# Substitutions in a minibinder against archaeal ribonuclease P protein component 1

The target was ribonuclease P protein component 1 from Archaea.

Target sequence: MKRRDFMKQEFIGLNVEVIGSAHPGYRDISGIVVDETRNTLTIEVNGREKMIPKPGNDFQFTFQGKKIAIKGDEIRHRPEDRIKKCR

Starting minibinder sequence: SREHRRQLRNFVRAAPKIIQRARGLFERAAAGFGGKSAEGYRRVASELIEKAVVEIRAKAREIMPDASEAEVEYQVAEQRENLREFAEKVLAEQ

Modelled complex:
Amino acid sequence: MKRRDFMKQEFIGLNVEVIGSAHPGYRDISGIVVDETRNTLTIEVNGREKMIPKPGNDFQFTFQGKKIAIKGDEIRHRPEDRIKKCR
Amino acid sequence: SREHRRQLRNFVRAAPKIIQRARGLFERAAAGFGGKSAEGYRRVASELIEKAVVEIRAKAREIMPDASEAEVEYQVAEQRENLREFAEKVLAEQ
Repeated sequence: MKRRDFMKQEFIGLNVEVIGSAHPGYRDISGIVVDETRNTLTIEVNGREKMIPKPGNDFQFTFQGKKIAIKGDEIRHRPEDRIKKCR
Repeated sequence: SREHRRQLRNFVRAAPKIIQRARGLFERAAAGFGGKSAEGYRRVASELIEKAVVEIRAKAREIMPDASEAEVEYQVAEQRENLREFAEKVLAEQ
């Protein structure tokens, strides 16, 4: 799958890991995306929700068994706007 | 659409209860093998995953009434993959 096609996908329900962060406390957080806003991803980890800002954080999603790395700065849009923007 | 995404959020927030119950079952299965048979554990875990998938599919249809069958099966497949990852994490902790 091309990275551009992945950026048009709905992220809610996907497994995600924070693989890079300016804040060490965010590194290695892994779970399921339960919500997304313009500037945040909310990840469910062991029964708790953690809200992670998109700027300054790098994410690795699992989509159809494949790992795809995305910089949070590249997806700083509302989900509905991201679909249009990535055309 | 906003309504479609709202239904999806509701489903994805409901799915962790089913997944968490399956985690408990994976843990009991792993303990039963005592770390001595990864293949035996994986066979049992696969059966547990498919039982959880039946429940997840039913929940998806209940919570996302506007979703097509293809959308439901897509979401079910993603949750099946999440369950597989959790089952392997349980094995790795042995």

All structures and effects on binding described here were predicted computationally, and none was measured.

## p.Leu8Lys/p.Arg13Tyr

The p.Leu8Lys/p.Arg13Tyr mutant came out behind the starting sequence in the prediction. Both substitutions lay in binder helix 1, where one put a charge in place of a hydrophobic side chain and the other exchanged a charge for an aromatic ring. Neither sequence could be placed reliably on the target, so contacts offered no explanation.

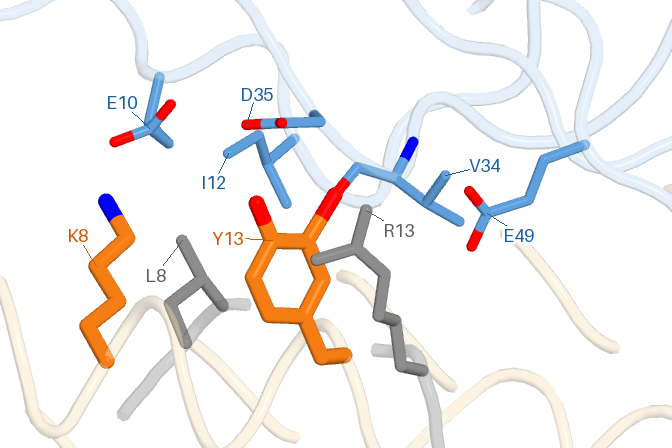
Binder substitutions p.Leu8Lys/p.Arg13Tyr, with old side chains in gray, new ones in orange, and target Glu10, Ile12, Val34, Asp35 and Glu49 in blue. Only one of the repeated predictions is pictured each time, with dashes for its possible hydrogen bonds; the description keeps to bonds found in a majority of the models.

## p.Arg5Val

With p.Arg5Val, the binder fell behind in the prediction. A long, cationic side chain in helix 1 became a short, branched one, but the binding mode was uncertain both before and after. The starting design remained the parent sequence.

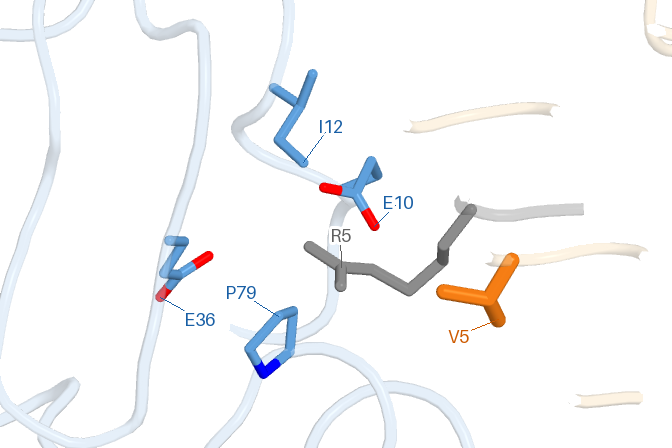
Binder p.Arg5Val with target Glu10, Ile12, Glu36 and Pro79.

## p.Ser37Gly/p.Glu78Arg

The p.Ser37Gly/p.Glu78Arg mutant came out ahead in the prediction and became the parent sequence. Unlike its predecessor, it had a well-defined placement on the target. Arg78, in binder helix 3, hydrogen-bonded to the backbone of target Glu10 and Ile12 and rested against Leu14, while binder loop residue Gly37 made no persistent contact. Arginine can donate hydrogen bonds to backbone carbonyls, which glutamate cannot, and this may have helped, although the two substitutions were not tested separately.

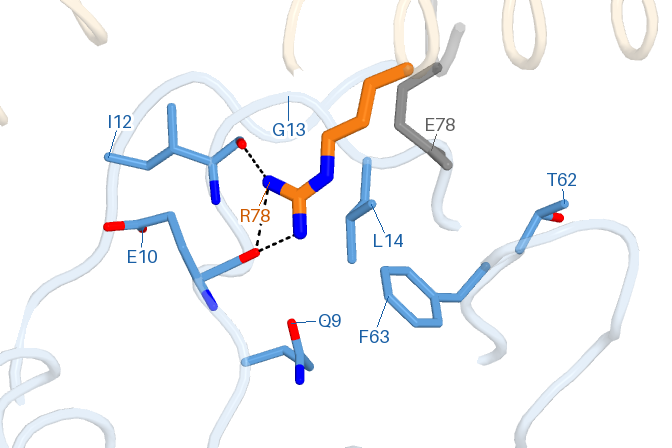
Binder p.Glu78Arg with target Glu10, Ile12, Gly13, Leu14 and Phe63.

## p.Arg78Met/p.Glu85Ile

Combining p.Arg78Met/p.Glu85Ile put the mutant far ahead in the prediction, and both helix 3 substitutions were carried forward. Met78 gave up the arginine's backbone hydrogen bonds and lay against target Leu14 and Phe63. At binder position 85, a salt bridge to target Lys67 gave way to isoleucine packing against Asn15 and Thr62.

Elsewhere, binder Tyr74 gained a hydrogen bond to the target Glu10 backbone and contact with Phe63, and binder Gln75 bonded to the target Ile12 backbone. Nonpolar side chains apparently suited these target strands, though this mutant could not apportion the gain.

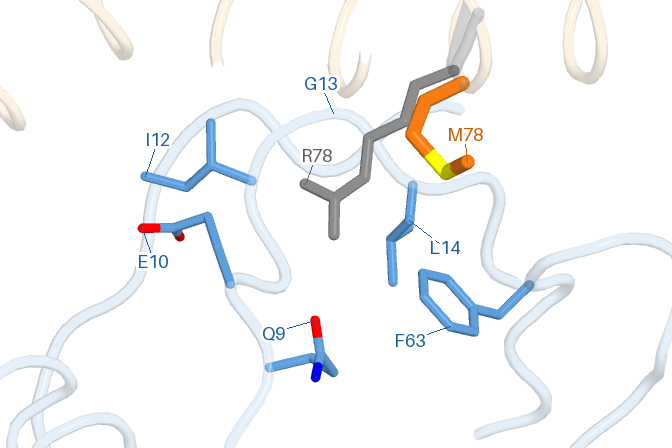
Binder p.Arg78Met beside target Glu10, Ile12, Leu14 and Phe63.

## p.Met78Glu/p.Lys89Gln

The prediction placed p.Met78Glu/p.Lys89Gln far behind the parent sequence. Glu78 only grazed target Leu14 and Phe63, and Gln89, also in helix 3, lost the lysine's hydrogen bond to target Ser30. Hydrogen bonds from binder Arg23, Tyr74 and Gln75 to target Asn46, Glu10 and Ile12, respectively, also disappeared. A carboxylate was probably a poor match for the hydrophobic patch, but the loss of Lys89 may have contributed.

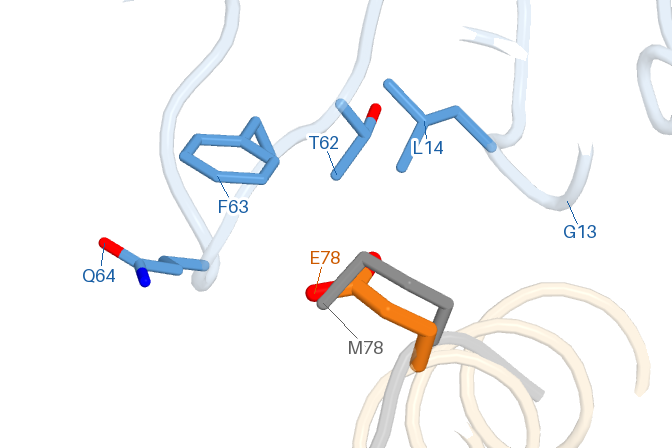
Binder p.Met78Glu with target Gly13, Leu14, Thr62, Phe63 and Gln64.

## p.Arg5Leu

The single substitution p.Arg5Leu came out far behind in the prediction. Binder Arg5 had formed a salt bridge with target Glu10 and leaned on Pro79, whereas leucine made only glancing contact with Glu10 and Ile12. In binder helix 3, Tyr74 and Gln75 lost their hydrogen bonds to the target backbone, and Met78 traded contact with target Phe63 for Gly13. The result suggested that position 5 needed a polar partner for target Glu10, consistent with the earlier valine mutant.

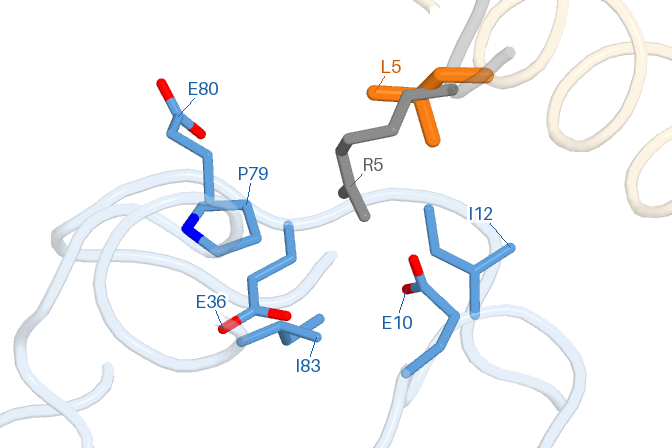
Binder p.Arg5Leu near target Glu10, Ile12, Glu36 and Pro79.

## p.Arg5Glu/p.Arg9Val

The p.Arg5Glu/p.Arg9Val mutant finished far behind in the prediction and could no longer be positioned with confidence. In the parent sequence, binder Arg5 had paired with target Glu10, while binder Arg9 lay along target Ile12 and Asp35 and formed a salt bridge with the latter. Reversing one charge and removing the other probably spoiled the match between helix 1 and this acidic surface, although their individual effects were unresolved.

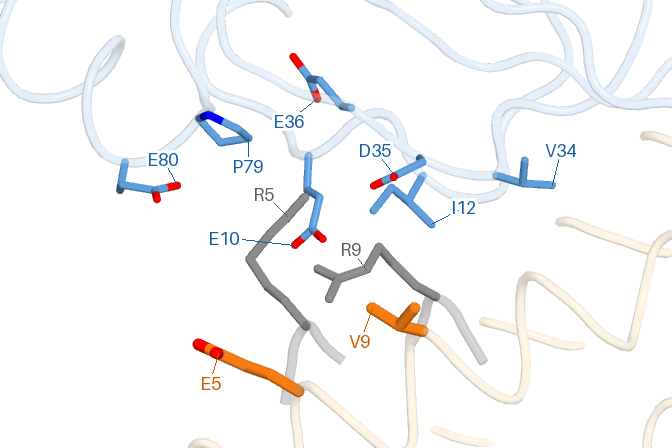
Binder p.Arg5Glu/p.Arg9Val with target Glu10, Ile12, Asp35 and Pro79.

## p.Arg13Tyr

On its own, p.Arg13Tyr left the binder far behind the parent sequence in the prediction. Tyrosine preserved the contact with target Val34 but could not replace the arginine's salt bridges to Asp35 and Glu49. Binder Val12 also lost its packing against target Val34, and binder Arg23 and Asn82 lost hydrogen bonds to target Asn46 and Asn15, respectively. Bulk without positive charge therefore seemed insufficient at this helix 1 position.

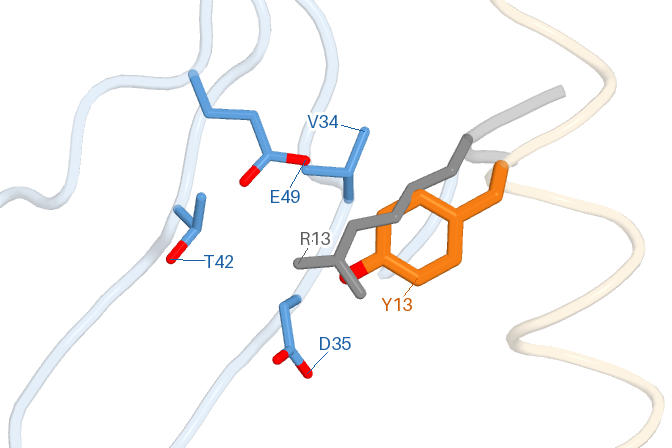
Binder p.Arg13Tyr with target Val34, Asp35, Thr42 and Glu49.

## p.Pro16Ala

The p.Pro16Ala mutant came out far ahead in the prediction and was adopted as the parent sequence. Contacts did not account for the gain. Both proline and alanine sat against target Glu44, while binder Arg23 lost its hydrogen bond to target Asn46 and binder Tyr74 lost its interactions with target Glu10 and Phe63. A plausible cause lay within helix 1: proline lacks the amide hydrogen needed for regular helical hydrogen bonding, so replacing it may have relieved strain.

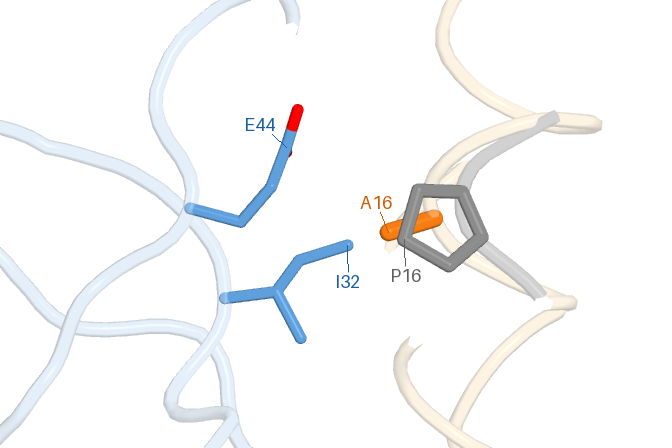
Binder p.Pro16Ala beside target Ile32 and Glu44.

## p.Met78Leu/p.Glu81Met

The p.Met78Leu/p.Glu81Met mutant was about level with the parent sequence in the prediction and was not retained. Binder Met78, which in this background contacted target Gly13 and Leu14, gave way to a leucine against Leu14 and Phe63. One helical turn away, binder Glu81 had packed against target Gln64 and hydrogen-bonded to the backbone of Gln64 and Gly65, whereas methionine merely brushed Gly65. Either those bonds mattered little or the leucine offset their loss.

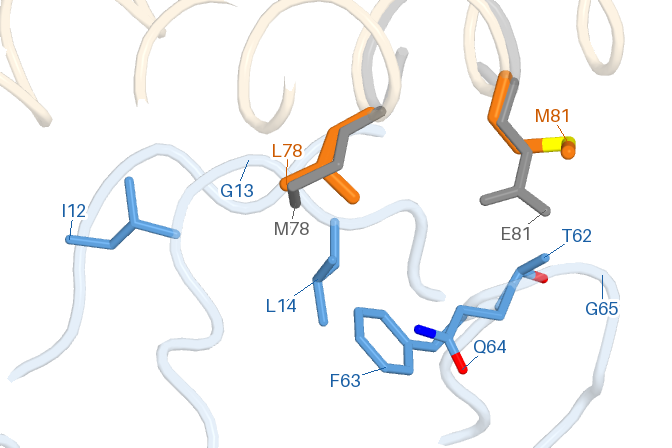
Binder p.Met78Leu/p.Glu81Met with target Gly13, Leu14, Phe63, Gln64 and Gly65.

## p.Gln20Arg/p.Ala22Val

Introducing p.Gln20Arg/p.Ala22Val left the prediction essentially unchanged, and the parent sequence was kept. In binder helix 1, Gln20 had rested on target Asn46, and the longer arginine reached Gly47 as well. Neither alanine nor valine at position 22 engaged the target consistently. The added contact with the target loop brought no evident benefit in this pairing.

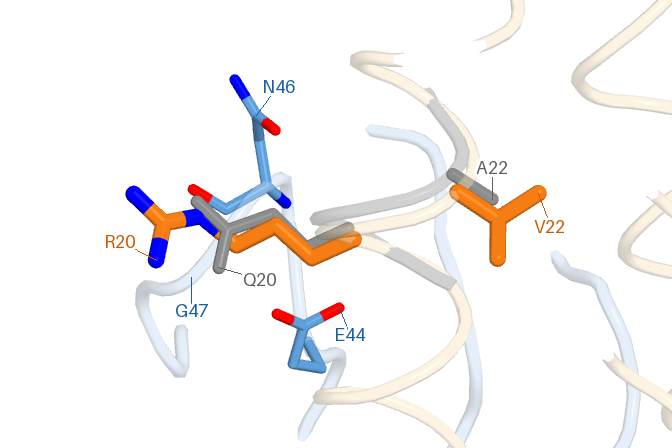
Binder p.Gln20Arg/p.Ala22Val with target Glu44, Asn46 and Gly47.

## p.Arg5His/p.Met78Arg

The p.Arg5His/p.Met78Arg mutant came out roughly even in the prediction and was not carried forward. His5 replaced the salt bridge to target Glu10 with a hydrogen bond and gave up contact with Pro79. Arg78 kept the methionine's contact with target Leu14, lost that with Gly13, and bonded to the backbone of Glu10 and Ile12. Binder Arg23 regained its hydrogen bond to target Asn46. Histidine may have been tolerated because, unlike leucine, it maintained a polar link to Glu10, although compensation by Arg78 could not be excluded.

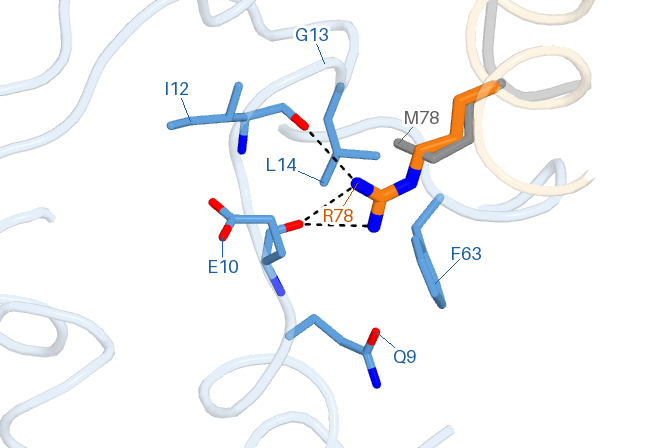
Binder p.Met78Arg near target Glu10, Ile12, Gly13 and Leu14.

## p.Arg9Lys

With p.Arg9Lys, the binder was neither ahead nor behind in the prediction, so Arg9 stayed. Lysine reproduced both the packing against target Ile12 and Asp35 and the salt bridge to Asp35. A positive charge on a long aliphatic stem appeared sufficient here, with no particular need for the guanidinium group.

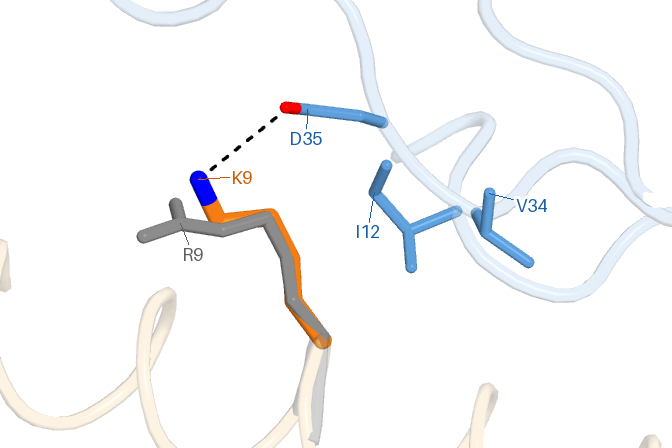
Binder p.Arg9Lys with target Ile12, Val34 and Asp35.

## p.Ala16Val/p.Phe86Met

The prediction put p.Ala16Val/p.Phe86Met on a par with the parent sequence, which was retained. Val16 kept the contact with target Glu44 and added Ile32. In helix 3, Met86 lost the phenylalanine's contact with that same Ile32. Binder Asn82 no longer bonded to or packed against target Asn15, while binder Arg23 gained a hydrogen bond to target Asn46. These gains and losses may have cancelled, or each may have been small.

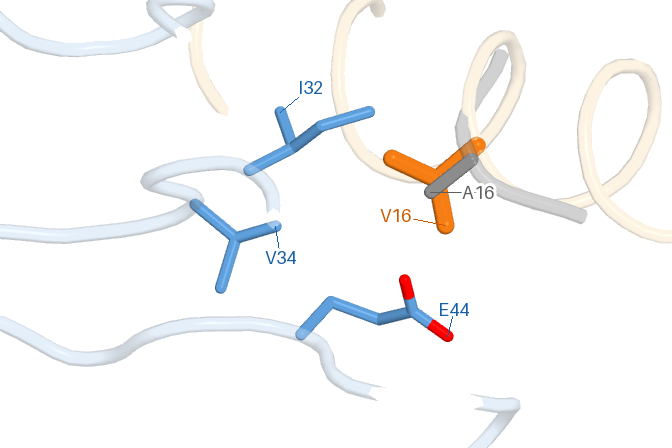
Binder p.Ala16Val beside target Ile32, Val34 and Glu44.

## p.Ala16Thr/p.Arg23Leu

The p.Ala16Thr/p.Arg23Leu mutant roughly tied with the parent sequence in the prediction and was set aside. Like valine, Thr16 reached target Ile32 in addition to Glu44. Binder position 23 scarcely met target Asn46 as either arginine or leucine, and binder Asn82 lost its packing against target Asn15. The similar results with alanine, valine and threonine suggested that the absence of proline mattered most at position 16, though the latter two were tested only alongside other substitutions.

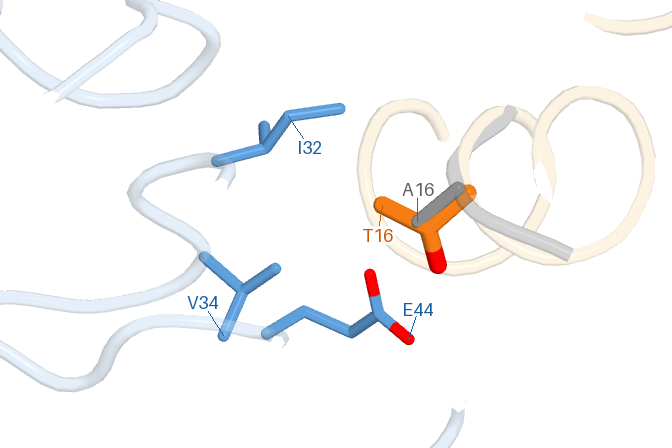
Binder p.Ala16Thr with target Ile32, Val34 and Glu44.

## p.Gln20Arg

Tested alone, p.Gln20Arg came out about level in the prediction, and glutamine was kept. The arginine again extended the contact from target Asn46 to Gly47. With position 22 unaltered, this indicated that covering more of the loop added little to predicted binding.

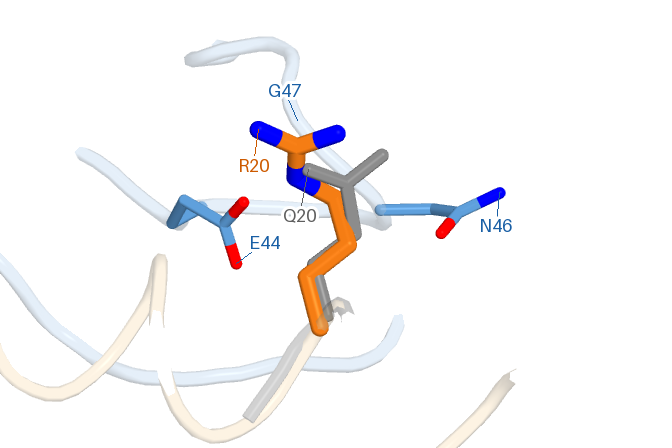
Binder p.Gln20Arg near target Glu44, Asn46 and Gly47.

## p.Gln79Leu

The p.Gln79Leu substitution made no appreciable difference in the prediction and was not adopted. Gln79, in binder helix 3, had hydrogen-bonded to the backbone of target Gly13, which leucine only skimmed. Binder Glu81 meanwhile gained contact with target Thr62. The hydrogen bond thus appeared dispensable, perhaps because forming it barely repaid the cost of removing water from the amide.

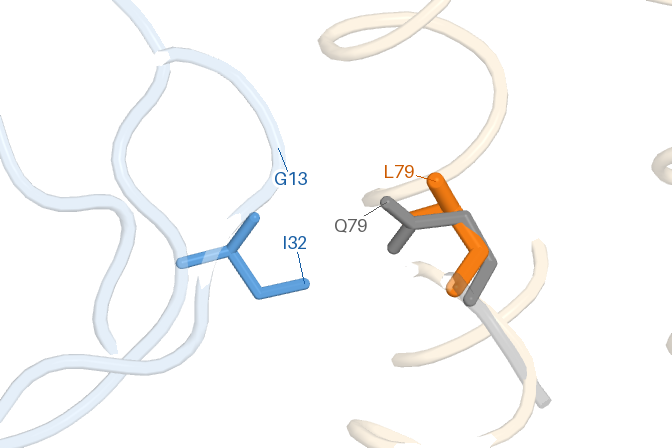
Binder p.Gln79Leu with target Gly13 and Ile32.

## p.Gln20Arg/p.Met78Arg

The p.Gln20Arg/p.Met78Arg mutant ran about even with the parent sequence in the prediction and did not replace it. Where glutamine had simply rested on target Asn46, Arg20 bonded to its backbone and lay against both Asn46 and Gly47. Arg78 again exchanged contact with target Gly13 for hydrogen bonds to the Glu10 and Ile12 backbone while staying on Leu14.

Because p.Gln20Arg alone had been neutral, arginine and methionine seemed about equally suitable at position 78. This hinted that p.Glu85Ile had supplied much of the gain in p.Arg78Met/p.Glu85Ile, although it was never tested singly and the backgrounds differed.

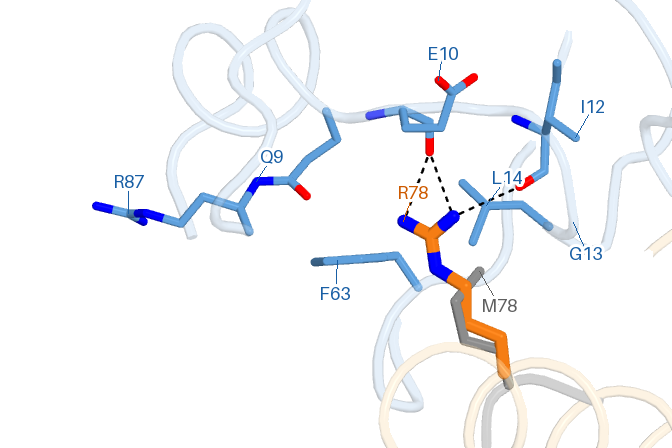
Binder p.Met78Arg with target Glu10, Ile12, Leu14, Phe63 and Arg87.

## Final sequence and interface preferences

The best design overall carried p.Pro16Ala/p.Ser37Gly/p.Glu78Met/p.Glu85Ile relative to the starting sequence. It came out far ahead of that sequence in the prediction, with a confidently modelled interface formed by helices 1 and 3.

Final minibinder sequence: SREHRRQLRNFVRAAAKIIQRARGLFERAAAGFGGKGAEGYRRVASELIEKAVVEIRAKAREIMPDASEAEVEYQVAMQRENLRIFAEKVLAEQ

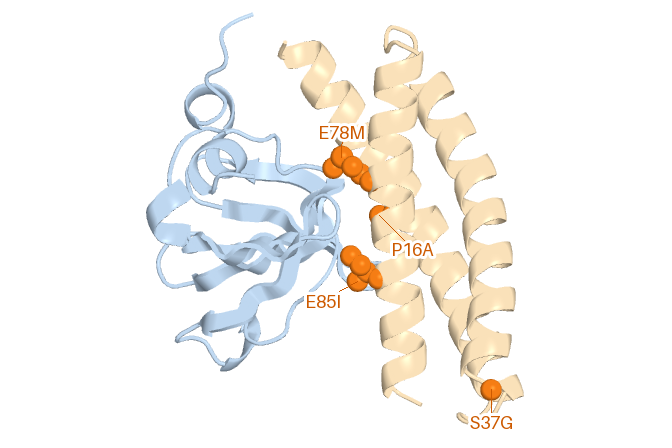
The whole final complex, with the target in pale blue, the binder in pale orange and side chains that differ from the starting sequence as orange spheres.

On binder helix 1, the predictions favored cationic side chains facing the target's carboxylates: Arg5 with Glu10, Arg9 with Asp35, and Arg13 with Glu49. Lysine served as well at position 9, and histidine was tolerated at position 5 in a double mutant. Beside these charges, binder Leu8 and Val12 covered target Ile12 and its surroundings. Position 16 favored a compact residue other than proline, and alanine sufficed.

On binder helix 3, the predictions favored a side chain at position 78 able to pack against target Leu14, whether methionine, arginine or, in a double mutant, leucine. Nonpolar packing by binder Ile85 against target Asn15 and Thr62 probably helped too. Binder Asn82 hydrogen-bonded to target Gly13 and Asn15, binder Phe86 covered target Ile32, and binder Lys89 bonded to target Ser30, although their individual contributions were not isolated. Mutants altered at binder positions 20, 22, 23, 79 and 81 showed little change.

The predictions argued against proline at position 16, aliphatic residues at position 5 and tyrosine at position 13. On the less direct evidence of double mutants, they also favored keeping glutamate out of positions 5 and 78.